Client: The target is the endoribonuclease VapD from Nostocales: MYAISFDMDIESLKQSYGDPYNNAYGEIKKVLSSHGFTRQQGSVYFGNESVNAVTCVLAVQDLSRRLPWFPVSVRDIRMLRIEENNDLLPAVQANLPNP

The starting binder is this nanobody: QVQLQESGGGLVQAGGSLRLSCAASGGTSGIIAMAWFRQAPGKAREFAAGIDFYYDSTDYEDSVKGRFTISRDNAKNTMYLQMNSLKPEDTAVYYCAALVLGKDSSGVYHLLFIYWGKGTQVTVSS

The two are predicted to dock like this:
Amino acid sequence: MYAISFDMDIESLKQSYGDPYNNAYGEIKKVLSSHGFTRQQGSVYFGNESVNAVTCVLAVQDLSRRLPWFPVSVRDIRMLRIEENNDLLPAVQANLPNP
Amino acid sequence: QVQLQESGGGLVQAGGSLRLSCAASGGTSGIIAMAWFRQAPGKAREFAAGIDFYYDSTDYEDSVKGRFTISRDNAKNTMYLQMNSLKPEDTAVYYCAALVLGKDSSGVYHLLFIYWGKGTQVTVSS
Repeated sequence: MYAISFDMDIESLKQSYGDPYNNAYGEIKKVLSSHGFTRQQGSVYFGNESVNAVTCVLAVQDLSRRLPWFPVSVRDIRMLRIEENNDLLPAVQANLPNP
Repeated sequence: QVQLQESGGGLVQAGGSLRLSCAASGGTSGIIAMAWFRQAPGKAREFAAGIDFYYDSTDYEDSVKGRFTISRDNAKNTMYLQMNSLKPEDTAVYYCAALVLGKDSSGVYHLLFIYWGKGTQVTVSS
């Protein structure tokens, strides 16, 4: 499974996109969703079973093409290959073992 | 550093077939995926077919699905596009692309680059 993780430079986003700059994240979501990504938490998006390395590059190029403010405002963007995605909530809710 | 050379383009009648080849040379060890793009006259360059080297998974644009088949020969660093049941709408310049991991200054492979071929013309007459 592939994921995309990104980090925006807020000052650049305020200057290039404007206010409220949070609306920019909604536009990113729409573009990434059209490429088979679903937002997990913050700026982390998981690709569906059809997503691969080619899809990831096409999606970020589409962000740059459709959203002129994106290239000047993105600080970091990563493609992550994930072998397993395990839910840790049961461990969070478990009692700690006695020493 | 990766160089891509397309071949196999040409003129064909509607309903015909062509097989495109893309030979990769130079620093090919970092290639993680390859793809075919096409650009019809007066249109933007668009994705046609791709192959991910890690999963060996293939992707196709909807209009070519079932007619085009992407494949590769790892021993020759060559990717192929078998194009069957060609239509006049498939007329375009076909470009090979490679996604390549490169080194940073510390020798770590984590930079992702795109390299492009020069293109090969495919013309489908009615």

Where do they meet?

Consultant: The site combines a target helix carrying A53, V54, V57 and L58, the loop residue N52 just before it, and a neighbouring patch of M1, Y2, R81 and E83. The binder covers the helix with framework F37 and F47 and with CDR3 L99 and I114. In its CDR2, D52, S57 and D59 gather around target N52, while Y54 and Y55 reach the neighbouring patch. All structures and binding outcomes here are computational estimates, and none has been measured.

Client: Each candidate builds on the incumbent, the best design so far. What does I32→Y + D52→Y do?

Consultant: It underperforms badly in silico. Binder D52 normally hydrogen-bonds to target Y2 and the backbone of A53, while I32 in CDR1 only grazes target A53 and M79. The candidate has no reliable pose, so crowding by the new rings is only a guess.

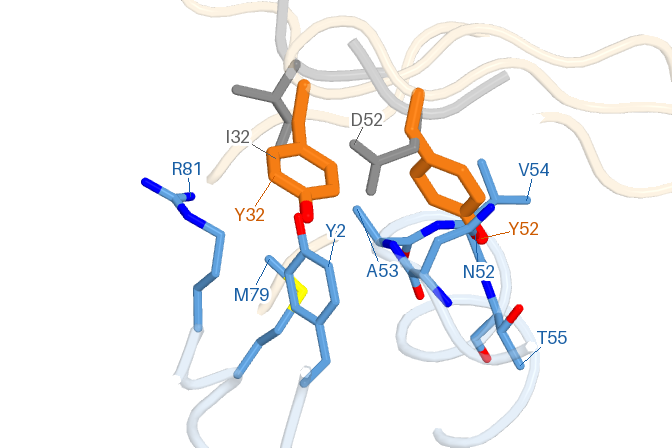
I32→Y + D52→Y is laid onto the earlier pose near target Y2, N52, A53 and M79, with old side chains gray, new ones orange and target residues blue. Only one of the repeated predictions is pictured each time, with dashes for its possible hydrogen bonds; the text follows the consensus of the predictions, so the two can differ.

Client: What about Y55→N + S57→D?

Consultant: That is expected to reduce affinity. Binder Y55 rests against target Y2 and R81 and bonds to the M1 backbone, whereas asparagine merely brushes R81. Aspartate at 57 loses the serine's hydrogen bond to target N52. Either loss could be responsible.

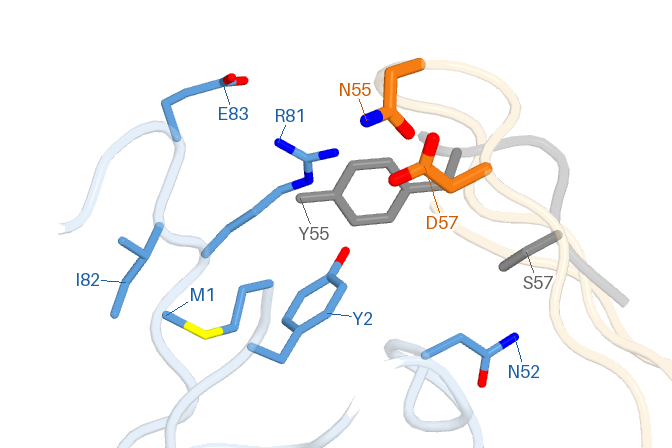
Y55→N + S57→D is shown with target M1, Y2, N52 and R81.

Client: And Y54→D + H110→T?

Consultant: It underperforms in silico. Aspartate gives up the tyrosine's contacts with target R81 and E83, and threonine in CDR3 loses a faint touch on target R78. The pose also shifts, and binder Y55 lets go of target M1 and Y2.

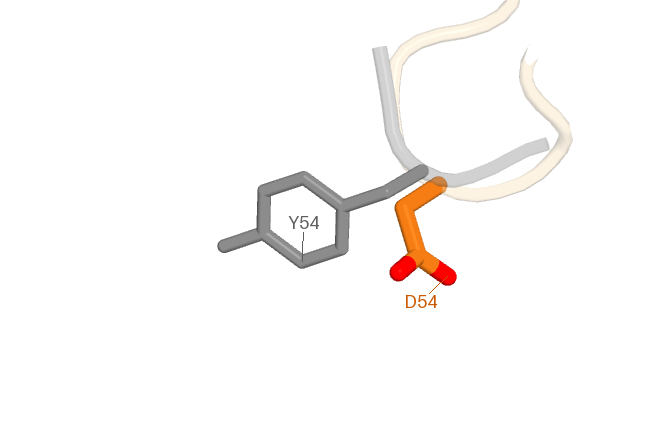
Y54→D is shown with the old binder laid onto the new pose and no target residue close enough to draw.

Client: How does Y54→R + Y55→S fare?

Consultant: Affinity is expected to fall. Arginine finds no steady partner, although the tyrosine it replaces bonds to the acidic target E83, and serine only skims target R81. The broad aromatic surfaces may matter more here than an opposite charge.

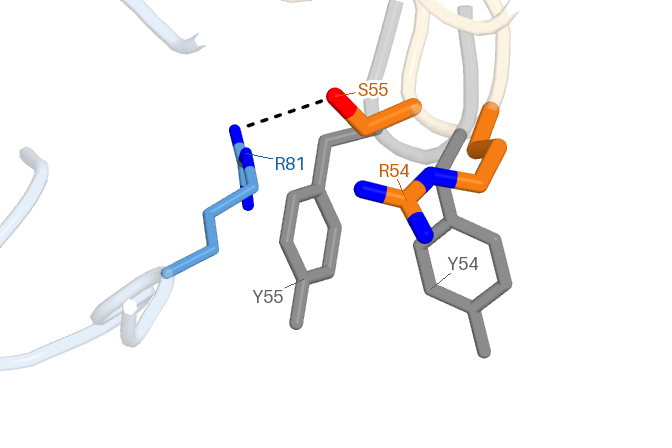
Y54→R + Y55→S appears beside target R81, with the old binder laid onto the new pose.

Client: What happens with I51→V + D52→N?

Consultant: This candidate underperforms in silico. The binder's new asparagine keeps the bond to target Y2 but loses target N52 and the A53 backbone, and binder Y54 and Y55 shed contacts too. Position 51 loses just a marginal touch on target V54, so the aspartate seems the likelier loss. A carboxylate generally suits the exposed backbone NH groups at the start of a helix.

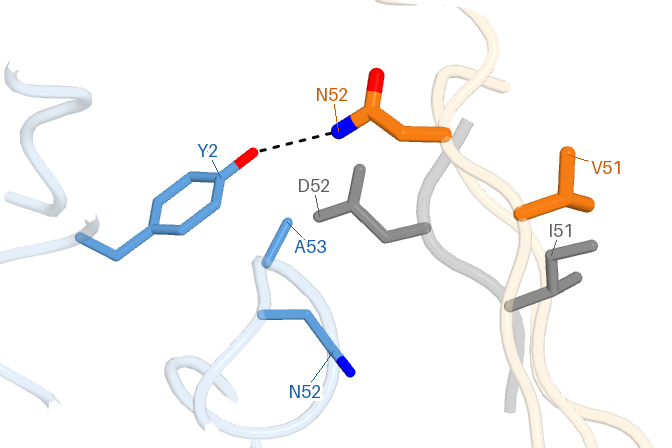
I51→V + D52→N is shown with target Y2, N52 and A53.

Client: And D52→V + Y54→D?

Consultant: The pair is expected to reduce affinity sharply. Valine's side chain cannot make the aspartate's hydrogen bonds to target Y2 and A53, and the ring that meets target R81 and E83 is gone. No dependable pose emerges to show new contacts.

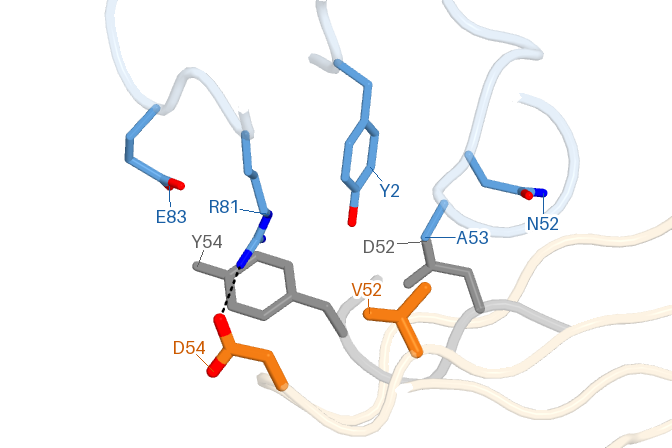
D52→V + Y54→D appears with target Y2, N52, A53, R81 and E83.

Client: What about L99→F + Y109→R?

Consultant: It outperforms the starting design in silico and becomes the incumbent. In CDR3, phenylalanine stays against target V54 and V57 while giving up A53, and binder L112 now settles on V57. Binder Y109 has no steady contact, but arginine forms a salt bridge with target D76, albeit near the like-charged R78. Better cover of the hydrophobic helix or the new charge pair could explain the gain, and both replacements carry forward.

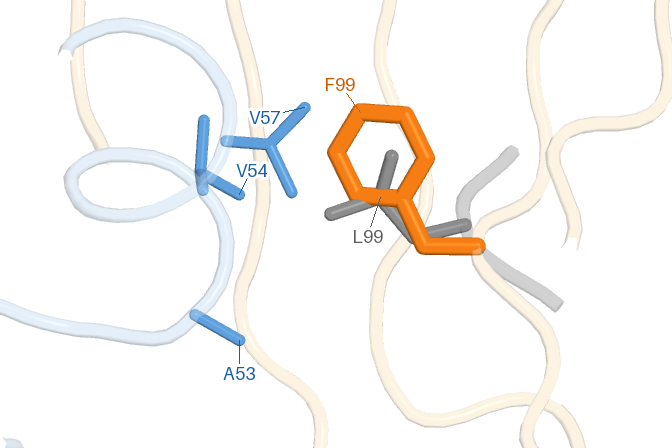
L99→F is shown with target A53, V54 and V57.

Client: How does I51→W + D52→F compare?

Consultant: It underperforms by a wide margin in silico, with no trustworthy pose. Phenylalanine cannot reproduce the aspartate's bonds to target Y2 and A53, and tryptophan adds bulk where isoleucine scarcely reaches target V54. Both could unsettle CDR2.

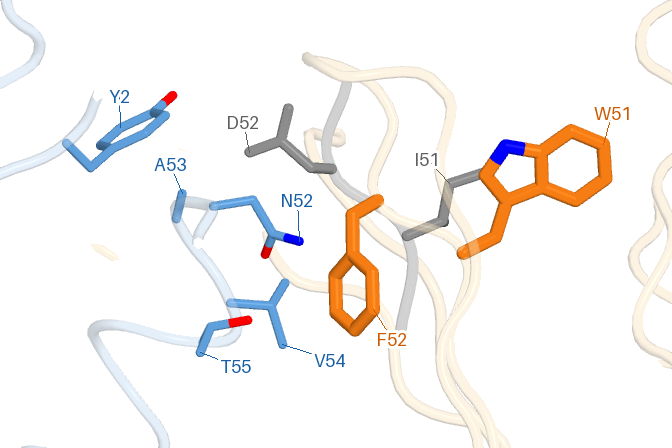
I51→W + D52→F appears near target Y2, N52, A53 and V54.

Client: And L101→I + V108→R?

Consultant: These are expected to enhance affinity, and both join the incumbent. Neither CDR3 position touches the target steadily before or after, so the contacts do not explain the gain.

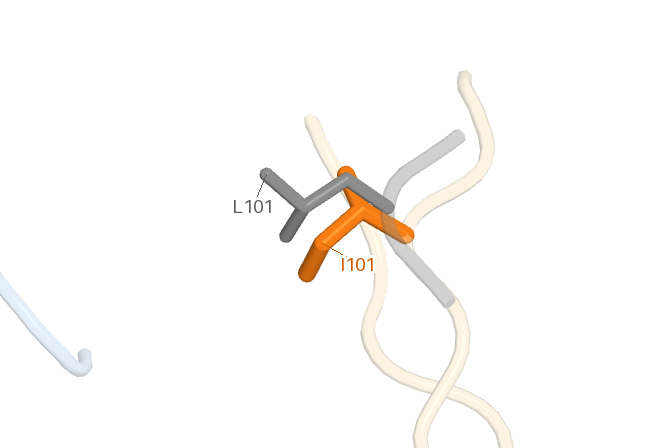
L101→I is shown with no target residue close enough to draw.

Client: What does G50→A + D59→P do?

Consultant: It underperforms the incumbent in silico. Alanine sits more firmly on target V54 than glycine does, and proline lies against target N52 and T55. However, binder positions 57 and 59 stop hydrogen-bonding to target N52, and binder Y54 loses the bond it makes to target R81 in the incumbent. The extra packing apparently fails to repay those polar losses.

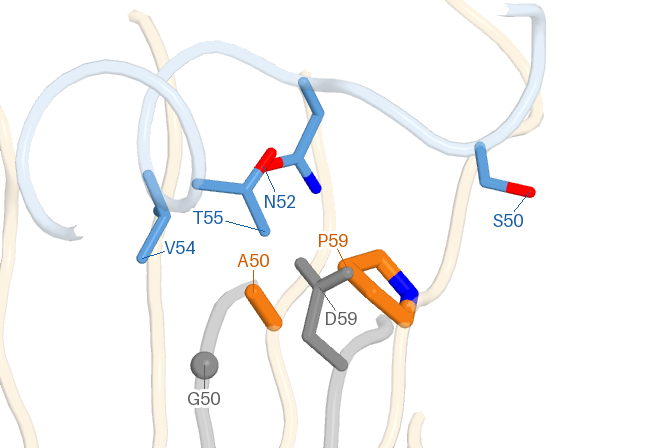
G50→A + D59→P is shown with target S50, N52, V54 and T55.

Client: What about A33→V + D52→E?

Consultant: A large reduction in affinity is expected. Glutamate retains the aspartate's hydrogen bonds, and valine in CDR1 presses closer to target A53 and V54. Yet binder Y55 loses its bond to target M1, and binder F99 leaves target V54. The larger side chains may be displacing their neighbours.

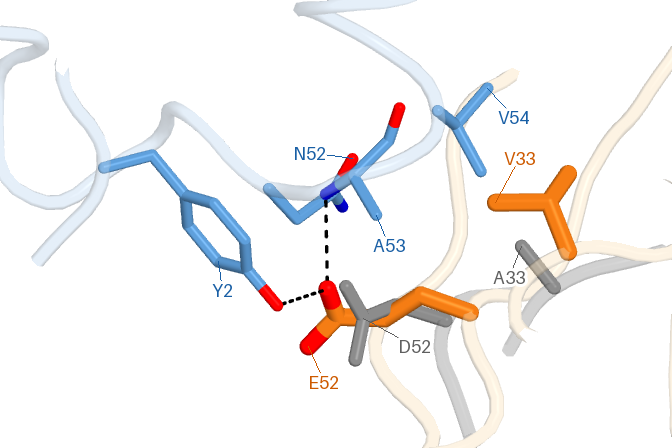
A33→V + D52→E appears with target Y2, N52, A53 and V54.

Client: And S57→T + L112→K?

Consultant: In silico, it underperforms heavily. Threonine only grazes target N52 where serine bonds to it, and binder D59 loses its bond there too. Lysine abandons the leucine's contact with target V57, a nonpolar surface that probably offers a charge little.

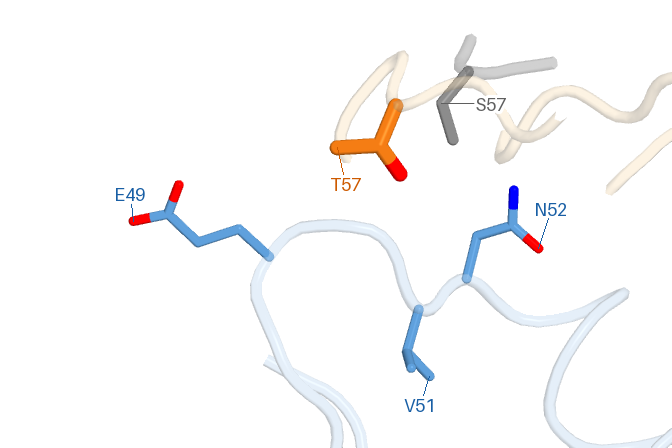
S57→T is shown with target E49, V51 and N52.

Client: How does Y54→W + D59→S fare?

Consultant: Predicted affinity is about unchanged, so the incumbent stays. Tryptophan still leans on target R81, though without the tyrosine's hydrogen bonds to R81 and E83, and serine preserves the bond to target N52. This suggests that an aromatic face at 54 and a hydrogen-bonding group at 59 can suffice.

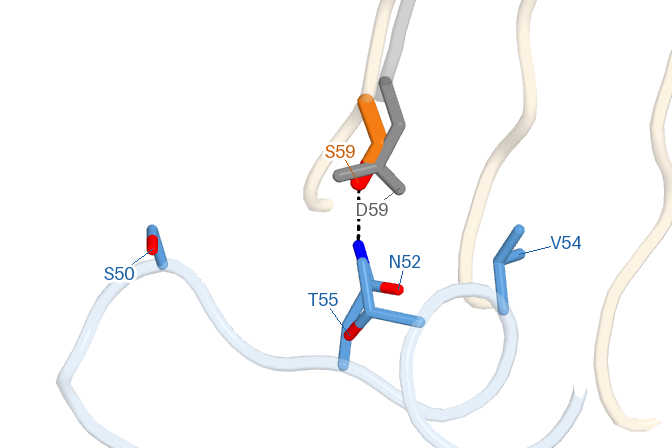
D59→S appears with target S50, N52, V54 and T55.

Client: What about A33→G + Y55→D?

Consultant: It roughly matches the incumbent in silico and is not carried forward. Glycine still brushes target V54, while aspartate drops the tyrosine's contacts with target M1 and Y2. Binder Y55 thus looks dispensable in this setting, unless the glycine compensates.

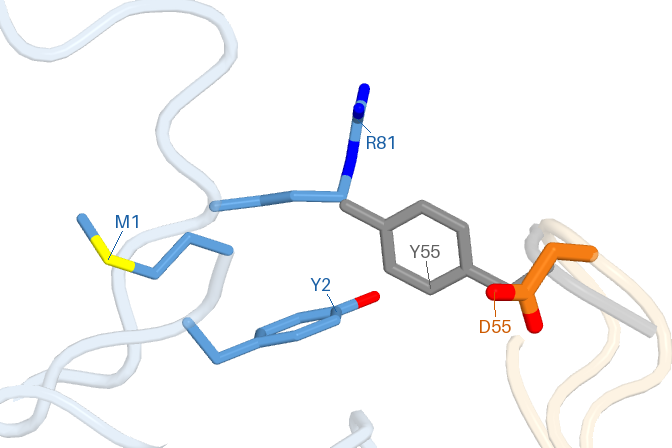
Y55→D is shown with target M1, Y2 and R81.

Client: And I51→F + D59→N?

Consultant: Little change in affinity is expected, and the incumbent remains. Phenylalanine, like isoleucine, hardly reaches target V54. Asparagine keeps the bond to target N52, adds one to T55 and contacts V54, without a net benefit for the candidate.

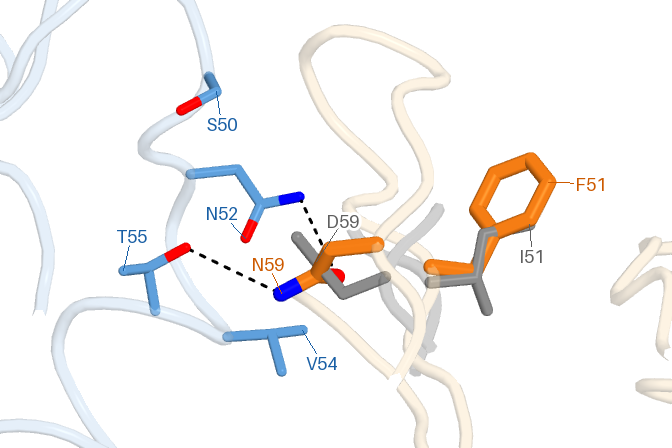
I51→F + D59→N appears near target S50, N52, V54 and T55.

Client: What does S57→R + L112→D do?

Consultant: It is expected to reduce affinity greatly. Arginine reaches beyond target N52 to bond with the backbone of E49 and V51, but binder D59 loses its bond to N52, and aspartate at 112 leaves target V57. Both charges tried at 112 forfeit that hydrophobic contact, though each comes with a replacement at 57, so the blame cannot be divided.

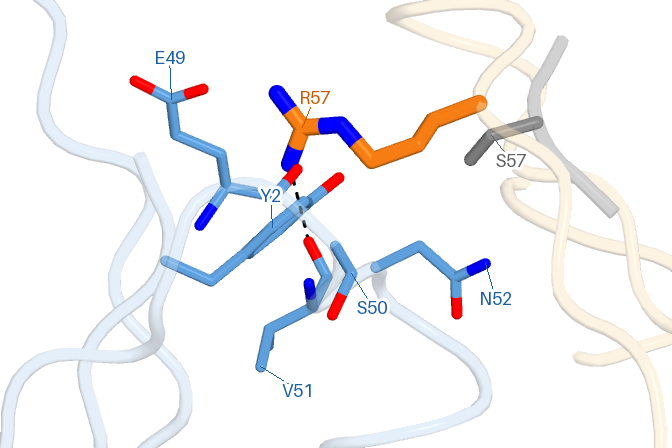
S57→R is shown with target E49, S50, V51 and N52.

Client: How about D52→S + Y55→F?

Consultant: That candidate underperforms severely in silico. Serine still touches target N52 but makes no bond to Y2 or A53, and phenylalanine trades the tyrosine's hold on target M1 and Y2 for a faint touch on R81. Binder Y54 and D59 also lose hydrogen bonds, which hints that D52 helps position the whole loop.

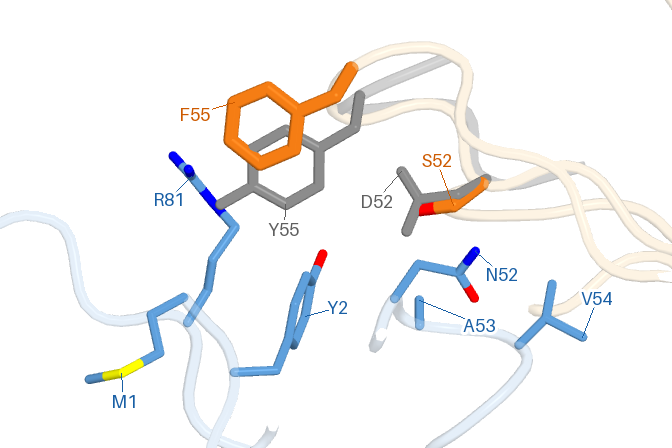
D52→S + Y55→F appears with target M1, Y2, N52, A53 and R81.

Client: And Y54→N + F99→Y?

Consultant: It is expected to reduce affinity. Asparagine stays against target R81 but exchanges the bonds to R81 and E83 for one to target Y2. Tyrosine at 99 covers target V54 and V57 as phenylalanine does. The cost could lie in the lost ring at 54 or in a hydroxyl brought near nonpolar residues.

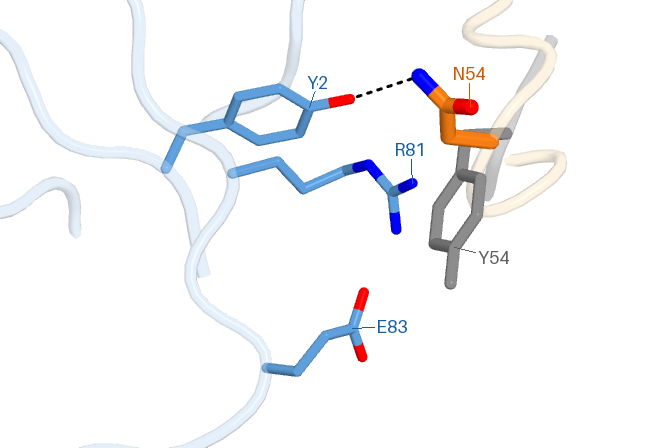
Y54→N is shown with target Y2, R81 and E83.

Client: What happens with D52→K + Y55→K?

Consultant: It underperforms drastically in silico and yields no reliable pose. Long, positive side chains replace the aspartate bonded to target Y2 and A53 and the ring beside target M1 and Y2. Lysine cannot accept hydrogen bonds as aspartate does, which plausibly contributes.

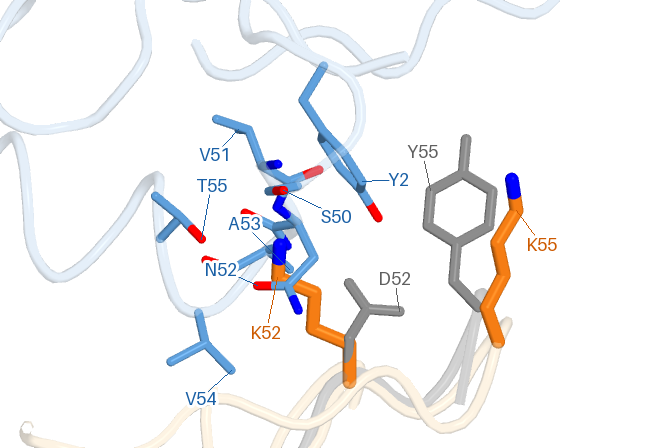
D52→K + Y55→K is laid onto the earlier pose near target Y2, N52, A53 and V54.

Client: Which design is best overall?

Consultant: It is the incumbent carrying L99→F + L101→I + V108→R + Y109→R: QVQLQESGGGLVQAGGSLRLSCAASGGTSGIIAMAWFRQAPGKAREFAAGIDFYYDSTDYEDSVKGRFTISRDNAKNTMYLQMNSLKPEDTAVYYCAAFVIGKDSSGRRHLLFIYWGKGTQVTVSS

It far outperforms the starting design in silico, with a moderately confident predicted interface. All its replacements lie in CDR3. Binder R109 remains near target R78 but no longer shows the salt bridge to D76, so that pairing is uncertain.

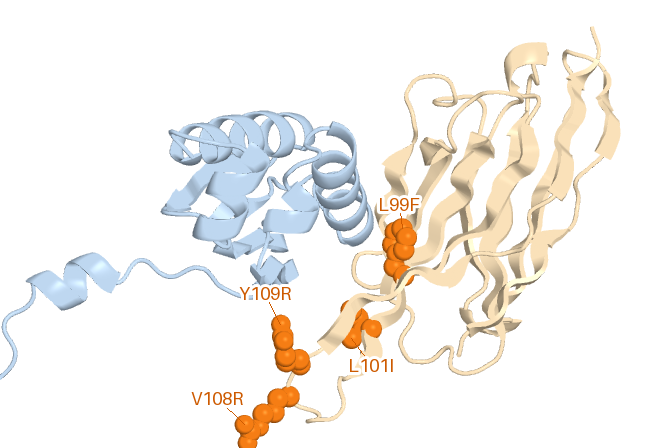
The whole final complex is shown with the target pale blue, the binder pale orange and the side chains that differ from the start as orange spheres.

Client: So what does this target want from a binder?

Consultant: The predictions favor hydrophobic cover for target V54, V57 and L58, supplied by binder F37, F47, F99 and L112. Beside it they favor aspartate at binder 52, bonded to target Y2 and the A53 backbone. Every candidate that replaces it underperforms, though always alongside another replacement. They also favor an aromatic residue at binder 54 against target R81, and small hydrogen-bonding side chains facing target N52: serine at 57, and aspartate, serine or asparagine at 59. Binder 51 and 55 appear more forgiving, while I101, R108 and R109 accompany gains without a settled structural reason.

The models disfavor changing the size or charge of binder 52, removing the ring at 54, pairing proline at 59 with alanine at 50, and putting a charge at 112 while altering 57. New contacts are not expected to help much when they come at the expense of the hydrogen bonds around target N52 or the cover on the helix.